The target is the DNA sulfur modification protein DndE: MHLNKIKLTKDASDRLKQLKARTGLTPNILSRIGFCMSLSDPAIPDPGEYPEEDREFNRYTLLGEWDALYVAMLRQRMLNDELPDDAVEVDYFRAHLNRGVIALSRQVKSIADLASLAIT

The starting design is a minibinder: MEDLDKKLEKIKRKLAEKIEEYEKSEDEGGDEKIQEELGEIIETVFFLLVAPNFDEKVFEEFEKKI

Computed backbone of the complex, before any changes:
């Protein structure tokens, strides 16, 4: 299933606002960074923990020129997780996006913190 | 292998330079282009941290952006 819109939980949406205020970066860039952070977490995210509640991304605007890369990364992660054949790609994209934003919000209080995470 | 190591080192140096530029630009009210560039550099470094877990298809897409 191929959807053009992805919604966050209310909690993740609020955290994303806080991250923008703390760092000055756009929500699209922050969300993509968070997605990558979630991919580095070996635990398989559960889409059931991340209901569609609040902030909605247009997929084209969220991913822009990076669309093919993020789709490829998601597919590879799902294969590595050995998910069943009926696993829905958009559900796991949303799960990684939400989990990543939450994790980023917990660790980042300023753009300097964000840069420190990228170096280590 | 050598190309990836070079790219990582180049990105690390560029990141340090962009952070210094960002801190200095705060007196000038911040440049939206500098902030966007810094964000994309940080995003690329996060990708490089997880890159060893991916196959050639992912690297092909990544190389288009590097």
């Amino acid at each position: 299933m191929h959807l053009n819109k992805i919604k966050l939980t209310k909690d993740a949406s609020d955290r994303l606002k806080q991250l923008k205020a703390r760092t000055g970066l756009t929500p699209n860039i922050l969300s993509r960074i968070g997605f990558c952070m979630s991919l580095s977490d070996p635990a398989i995210p559960d889409p059931g923990e991340y209901p569609e509640e609040d902030r909605e991304f247009n997929r084209y605007t969220l991913l822009g020129e990076w669309d093919a890369l993020y789709v490829a990364m998601l597919r590879q992660r799902m294969l590595n997780d050995e998910l069943p054949d009926d696993a829905v790609e958009v559900d796991y994209f949303r799960a990684h996006l939400n989990r990543g934003v939450i994790a980023l919000s917990r660790q980042v209080k300023s753009i300097a913190d964000l840069a420190s995470l990228a170096i280590t | 292998m050598e190309d990836l190591d070079k790219k990582l080192e180049k990105i690390k140096r560029k990141l340090a330079e962009k952070i210094e530029e960002y801190e200095k630009s705060e007196d000038e009210g911040g440049d939206e282009k500098i902030q966007e560039e810094l964000g994309e550099i940080i995003e690329t470094v996060f990708f490089l941290l997880v890159a060893p877990n991916f196959d050639e298809k992912v690297f092909e897409e990544f190389e288009k952006k590097i």

Every structure and binding effect described here is a computational prediction, and none has been measured in a laboratory.

In the binder's second helix, L38 rests against the target's I111. Does the L38M variant retain less affinity than the starting design? No, it is predicted to retain about the same. Methionine meets I111 too, so either flexible hydrophobic side chain seems to serve. The starting design remains the current lead.

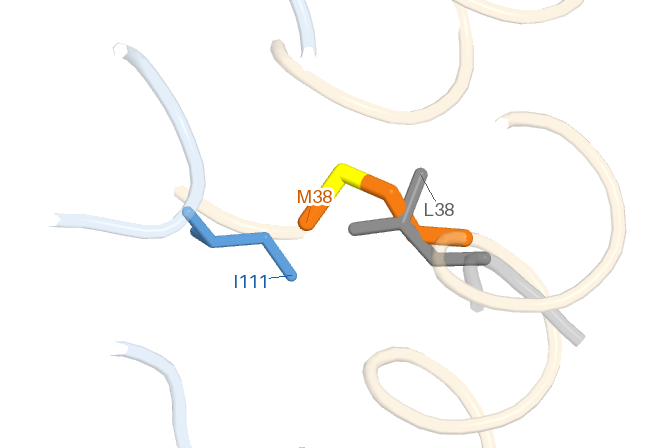
L38M beside the target's I111, with the old side chain in gray, the new one in orange and target residues in blue. Only one of the repeated predictions is pictured each time, with dashes for its possible hydrogen bonds; a bond that most other predictions lack is treated as absent in the text.

Further along that helix, F47 lies against the target's L69 and M73. Does F47Q leave binding intact? Yes, and predicted binding improves greatly. Glutamine keeps L69, gives up M73, reaches W66 and Y70, and hydrogen-bonds to Y70, while the binder's F46 and V50 gain contact with the target's C36. A slimmer, polar side chain probably satisfies the tyrosine and lets the helix settle. This becomes the current lead.

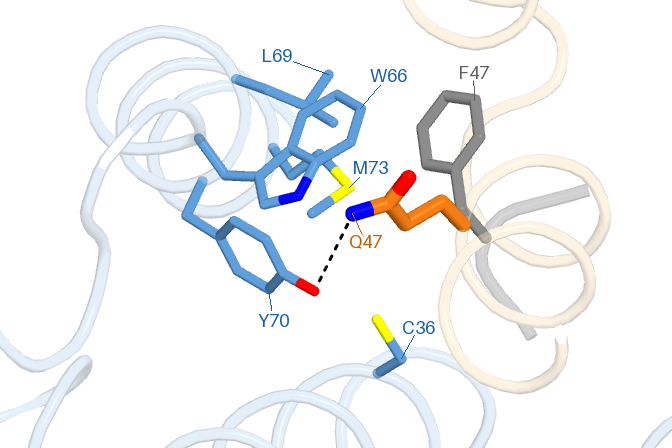
F47Q with the target's C36, W66, L69, Y70 and M73.

Also in the second helix, Q35 only grazes the target's T23, G24, L25 and I111. Does Q35R leave binding unchanged? No, computed binding goes up. Arginine settles against G24, perhaps because its longer chain can reach that target loop. The edit joins the current lead.

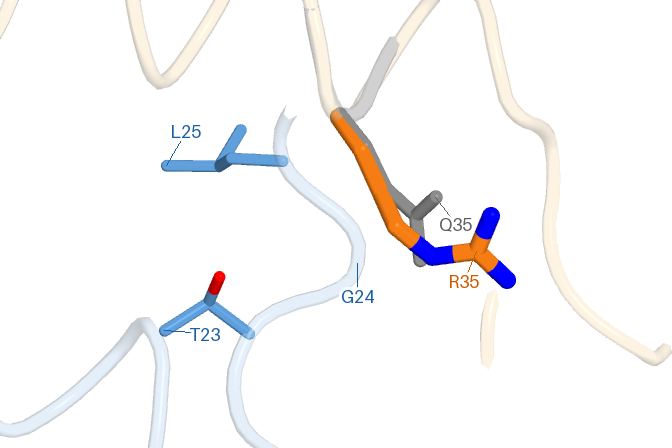
Q35R near the target's T23, G24 and L25.

One turn along, G39 skims the target's L25, I29 and I33. Which way, if any, does G39P move binding? Sharply downward, in the prediction. Proline does touch L25 and I29, but it cannot donate a backbone hydrogen bond and likely strains the helix. Glycine stays.

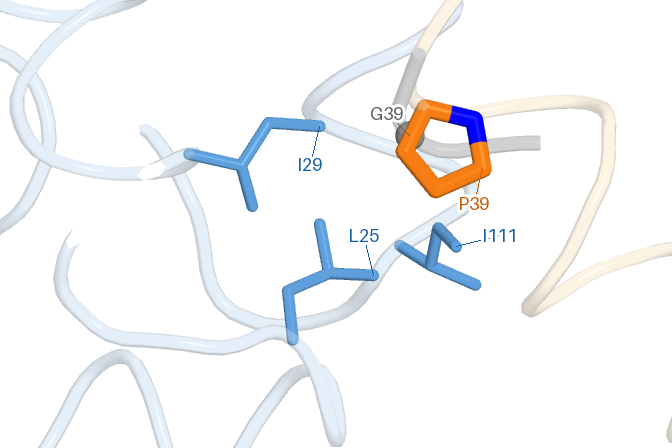
G39P with the target's L25, I29 and I111.

The binder's L15, in the first helix, touches the target's I119, and V45, in the second, touches A118. Does L15M/V45I retain less affinity than the current lead? No, it is expected to hold more. M15 spans A115 and I119, and I45 keeps A118, though the binder's I19 loosens from A115. The pair may cover this hydrophobic patch better, but the step cannot say which edit helps. Both are carried forward.

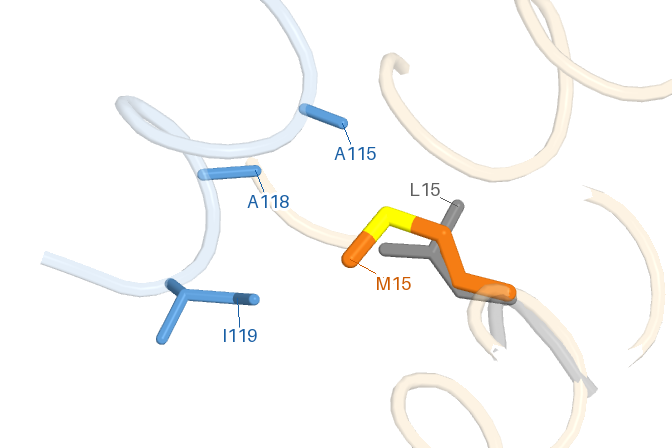
L15M with the target's A115, A118 and I119.

In the second helix, E43 lies against the target's R32 and I33, forming a salt bridge to R32 and a hydrogen bond to Y70. Its neighbor Q47 touches W66 and L69 and also bonds to Y70. Does E43M/Q47Y leave binding intact? No, it badly impairs modelled binding. M43 meets R32, I33 and W66, and Y47 meets L69 and M73, but the salt bridge and both hydrogen bonds vanish. That loss is the likely cause, though the blame cannot be divided. Neither edit is kept.

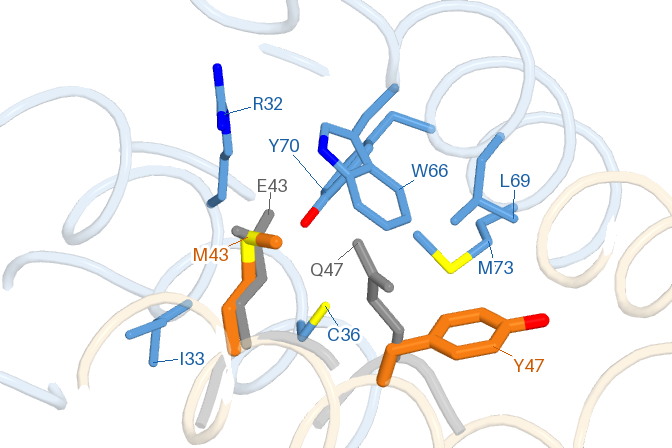
E43M/Q47Y among the target's R32, I33, W66, L69, Y70 and M73.

At the binder's tail, I66 has no lasting contact with the target. Does I66Q leave binding unchanged? No, predicted binding goes down. Glutamine merely brushes the target's W66, and contacts shift around the binder's 50–58 stretch, without clearly explaining the drop. Isoleucine stays.

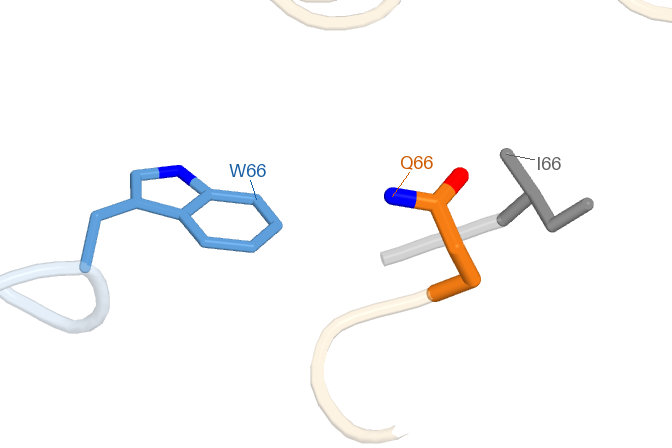
I66Q near the target's W66, with the old binder laid onto the new pose.

The binder's E43 ties together the target's R32 and Y70. In which direction, if any, does E43D shift binding? Downward: computed binding deteriorates. Aspartate keeps the salt bridge, the hydrogen bond and contact with I33, but lies less closely along R32. Charge alone appears insufficient, and glutamate's extra carbon may give a more comfortable reach. The current lead stands.

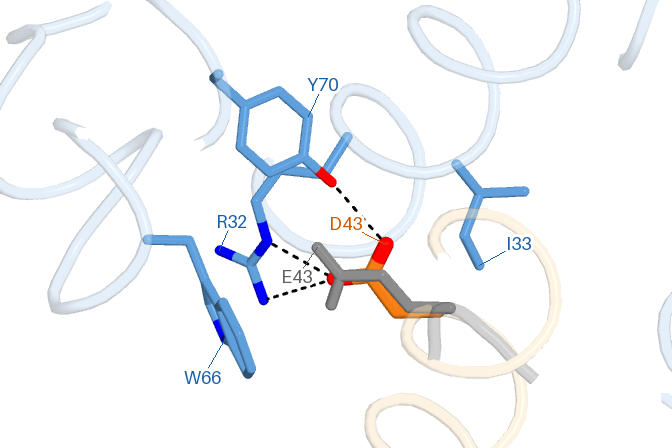
E43D with the target's R32, I33, W66 and Y70.

Back at the binder's L38, which touches the target's I111, does L38I retain less affinity than the current lead? Yes, it is predicted to retain less. Isoleucine still meets I111, so the contacts offer little explanation. Unlike leucine and methionine, it branches right next to the backbone, which may fit this helical site less well. Leucine stays.

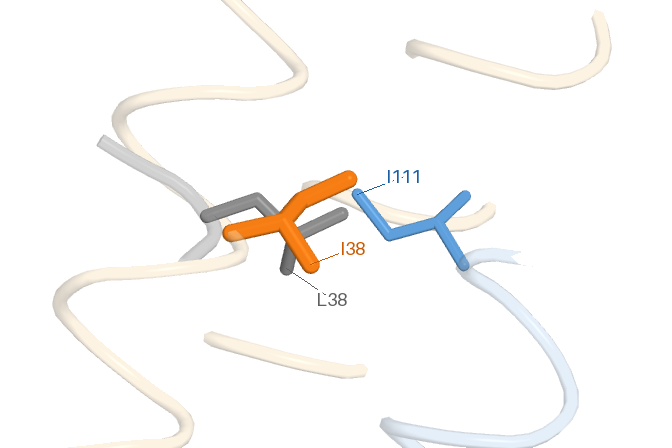
L38I beside the target's I111.

The binder's E28, in the first helix, makes no regular target contact, while F54, in a loop, sits on the target's L69 and A72. Does E28G/F54Y leave binding intact? No, it impairs predicted binding. G28 also stays clear of the target, and Y54 trades L69 and A72 for Q76. The hydroxyl may draw the ring off its hydrophobic seat, or glycine may loosen the helix. Both edits are dropped.

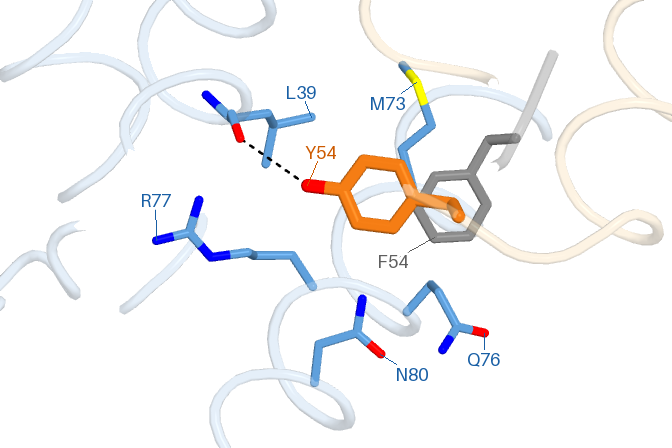
F54Y near the target's L39, M73, Q76, R77 and N80, with the old binder laid onto the new pose.

The binder's R35 leans on the target's G24, and E43 bonds to R32 and Y70. Does R35H/E43L leave binding unchanged? No, modelled binding falls steeply. Histidine only skims the T23–L25 stretch, and leucine touches R32 and I33 but can form neither polar bond. Either edit could contribute, though the result echoes the earlier variant with an uncharged residue at 43. The current lead is unchanged.

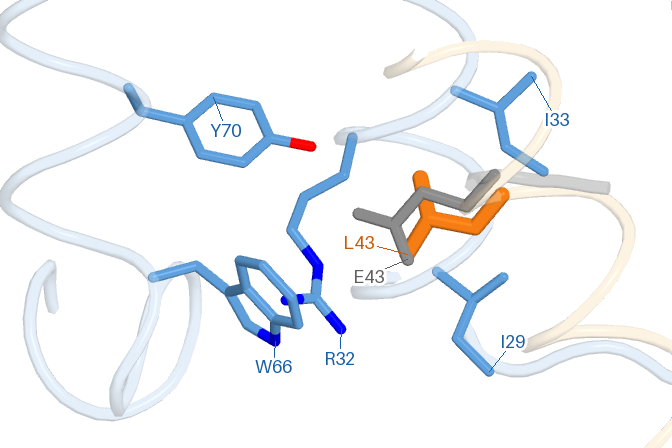
E43L with the target's I29, R32, I33, W66 and Y70.

In the first helix, M15 covers the target's A115 and I119. Which way, if any, does M15S take binding? Downward, by a large predicted margin. Serine holds on to neither residue. The binder's I19 and K12 pick up those contacts, but apparently cannot replace a long hydrophobic side chain here. Methionine stays.

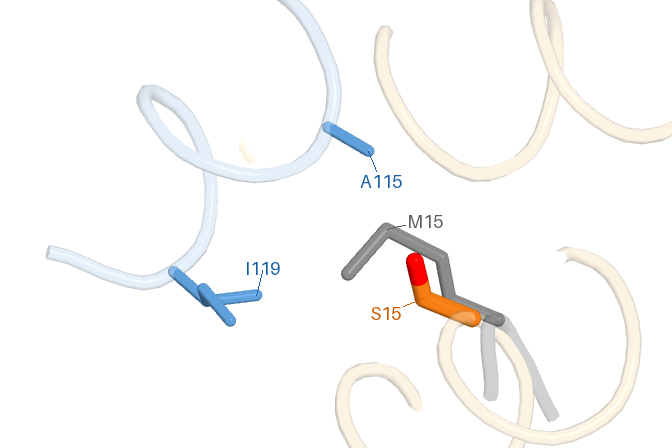
M15S with the target's A115 and I119.

In the third helix, E61 touches the target's W66 and sits near the like-charged E65. Does E61R retain less affinity than the current lead? No, computed affinity is about the same. Arginine keeps W66, removes the charge mismatch and hydrogen-bonds to the backbone of E65. Water may screen these charges enough that the swap counts for little. The edit is not adopted.

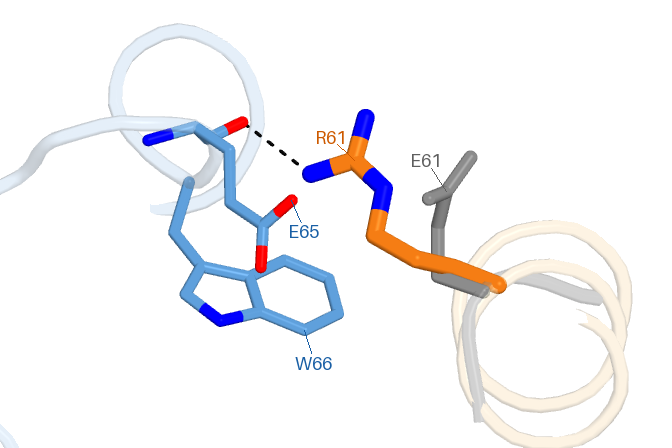
E61R beside the target's E65 and W66.

The binder's I19, in the first helix, now only brushes the target's A115. Does I19T leave binding intact? No, it is predicted to weaken it. Threonine has no persistent target contact. So light a touch seems little to lose, and isoleucine may also brace the binder's own helices. It stays in place.

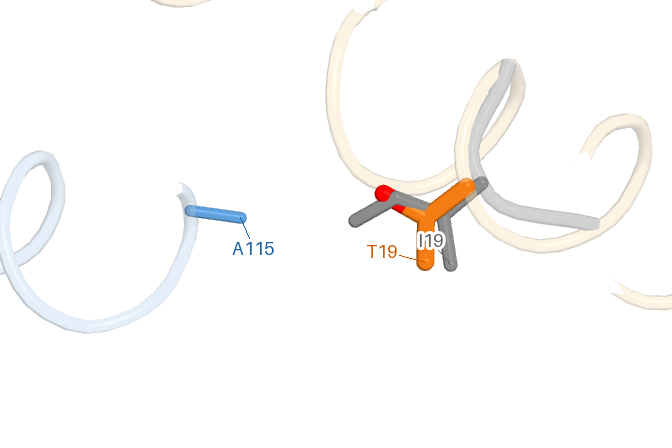
I19T near the target's A115.

In the middle of the second helix, I42 nestles against the target's L114 and A115. Does I42K leave binding unchanged? No, predicted binding drops dramatically. The complex cannot be modelled with confidence, so lysine's contacts are unknown. Burying a charge in this hydrophobic patch is a plausible cause. The edit is discarded.

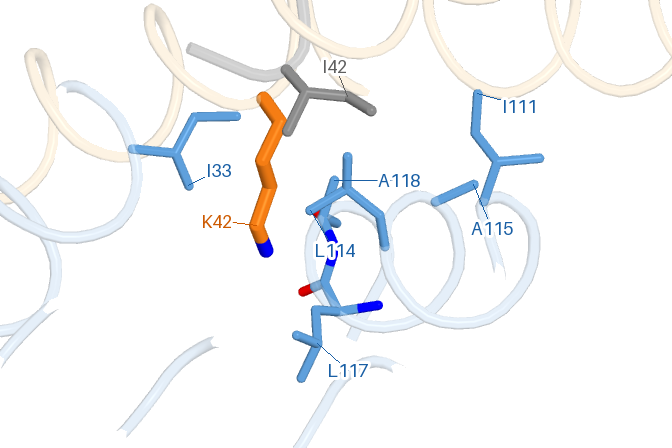
I42K with the target's I33, I111, L114, A115, L117 and A118.

The binder's E43 links to the target's R32 and Y70, and A51, in a loop, touches M73. In which direction, if any, does E43D/A51I move binding? Downward, by the computation. D43 keeps both polar bonds, while I51 contacts L69 in place of M73. Since E43D scores a predicted loss on its own, it may account for this one, and A51I evidently does not rescue it. Neither is carried forward.

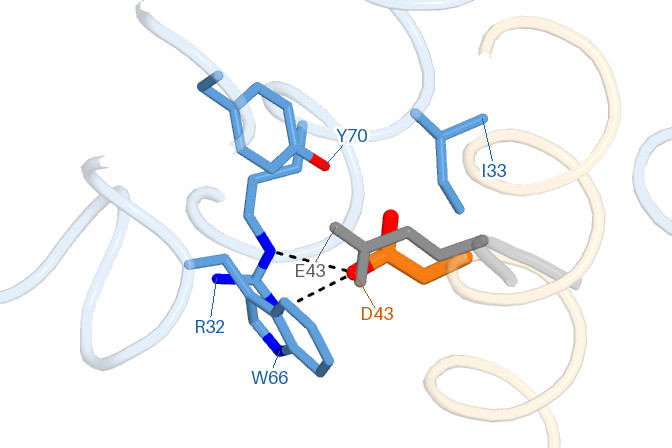
E43D, from the E43D/A51I variant, with the target's R32, I33, W66 and Y70.

In the second helix, E36 lightly touches the target's L25 and I29. Does E36V retain less affinity than the current lead? No, its expected affinity is about the same. Valine makes firmer contact with I29, but any gain may be offset by its poorer fit to a helical backbone. Glutamate stays.

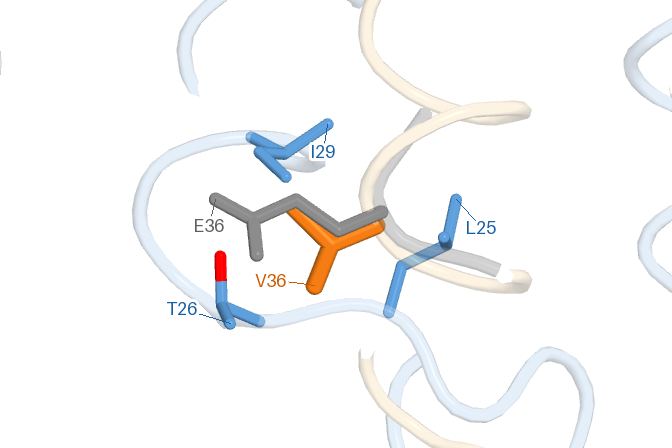
E36V near the target's L25, T26 and I29.

The best design overall is L15M/Q35R/V45I/F47Q, with a confidently modelled interface and far better predicted binding than the start: MEDLDKKLEKIKRKMAEKIEEYEKSEDEGGDEKIREELGEIIETIFQLLVAPNFDEKVFEEFEKKI

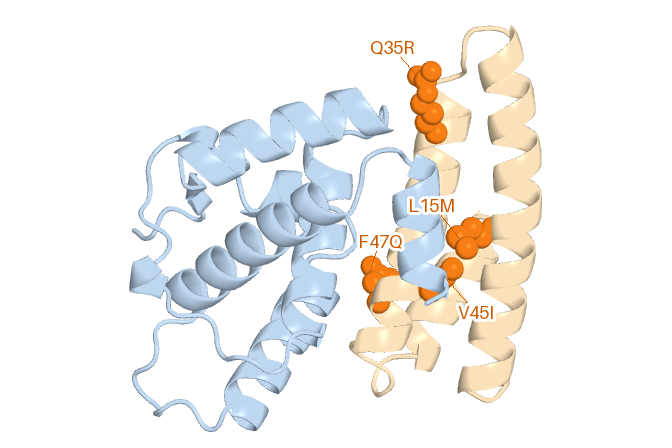
The final complex, with the target in pale blue, the binder in pale orange and the side chains that differ from the start as orange spheres.

For this target, the predictions favor broad hydrophobic coverage around a small polar anchor. The binder's M15, Y22, L38, I42 and I45 cover the target helix running from I111 to I119. Position 15 appears to need a long nonpolar side chain, 38 suits leucine or methionine, and 42 should stay hydrophobic. F46, never edited here, spans the target's I33, C36, M37, L117 and A118, while F54 and V58 rest on L69.

The anchor is glutamate at binder position 43, paired with the target's R32 and Y70, plus glutamine at 47, which also bonds to Y70 and brings the largest predicted gain. Arginine at 35 adds a useful touch on the target's G24, and positions 36 and 61 tolerate the swaps tried.

The predictions disfavor shortening E43, making the anchor hydrophobic, or placing proline at 39, lysine at 42, serine at 15 or isoleucine at 38. They also favor keeping I19 and I66, even though both have little or no contact with the target.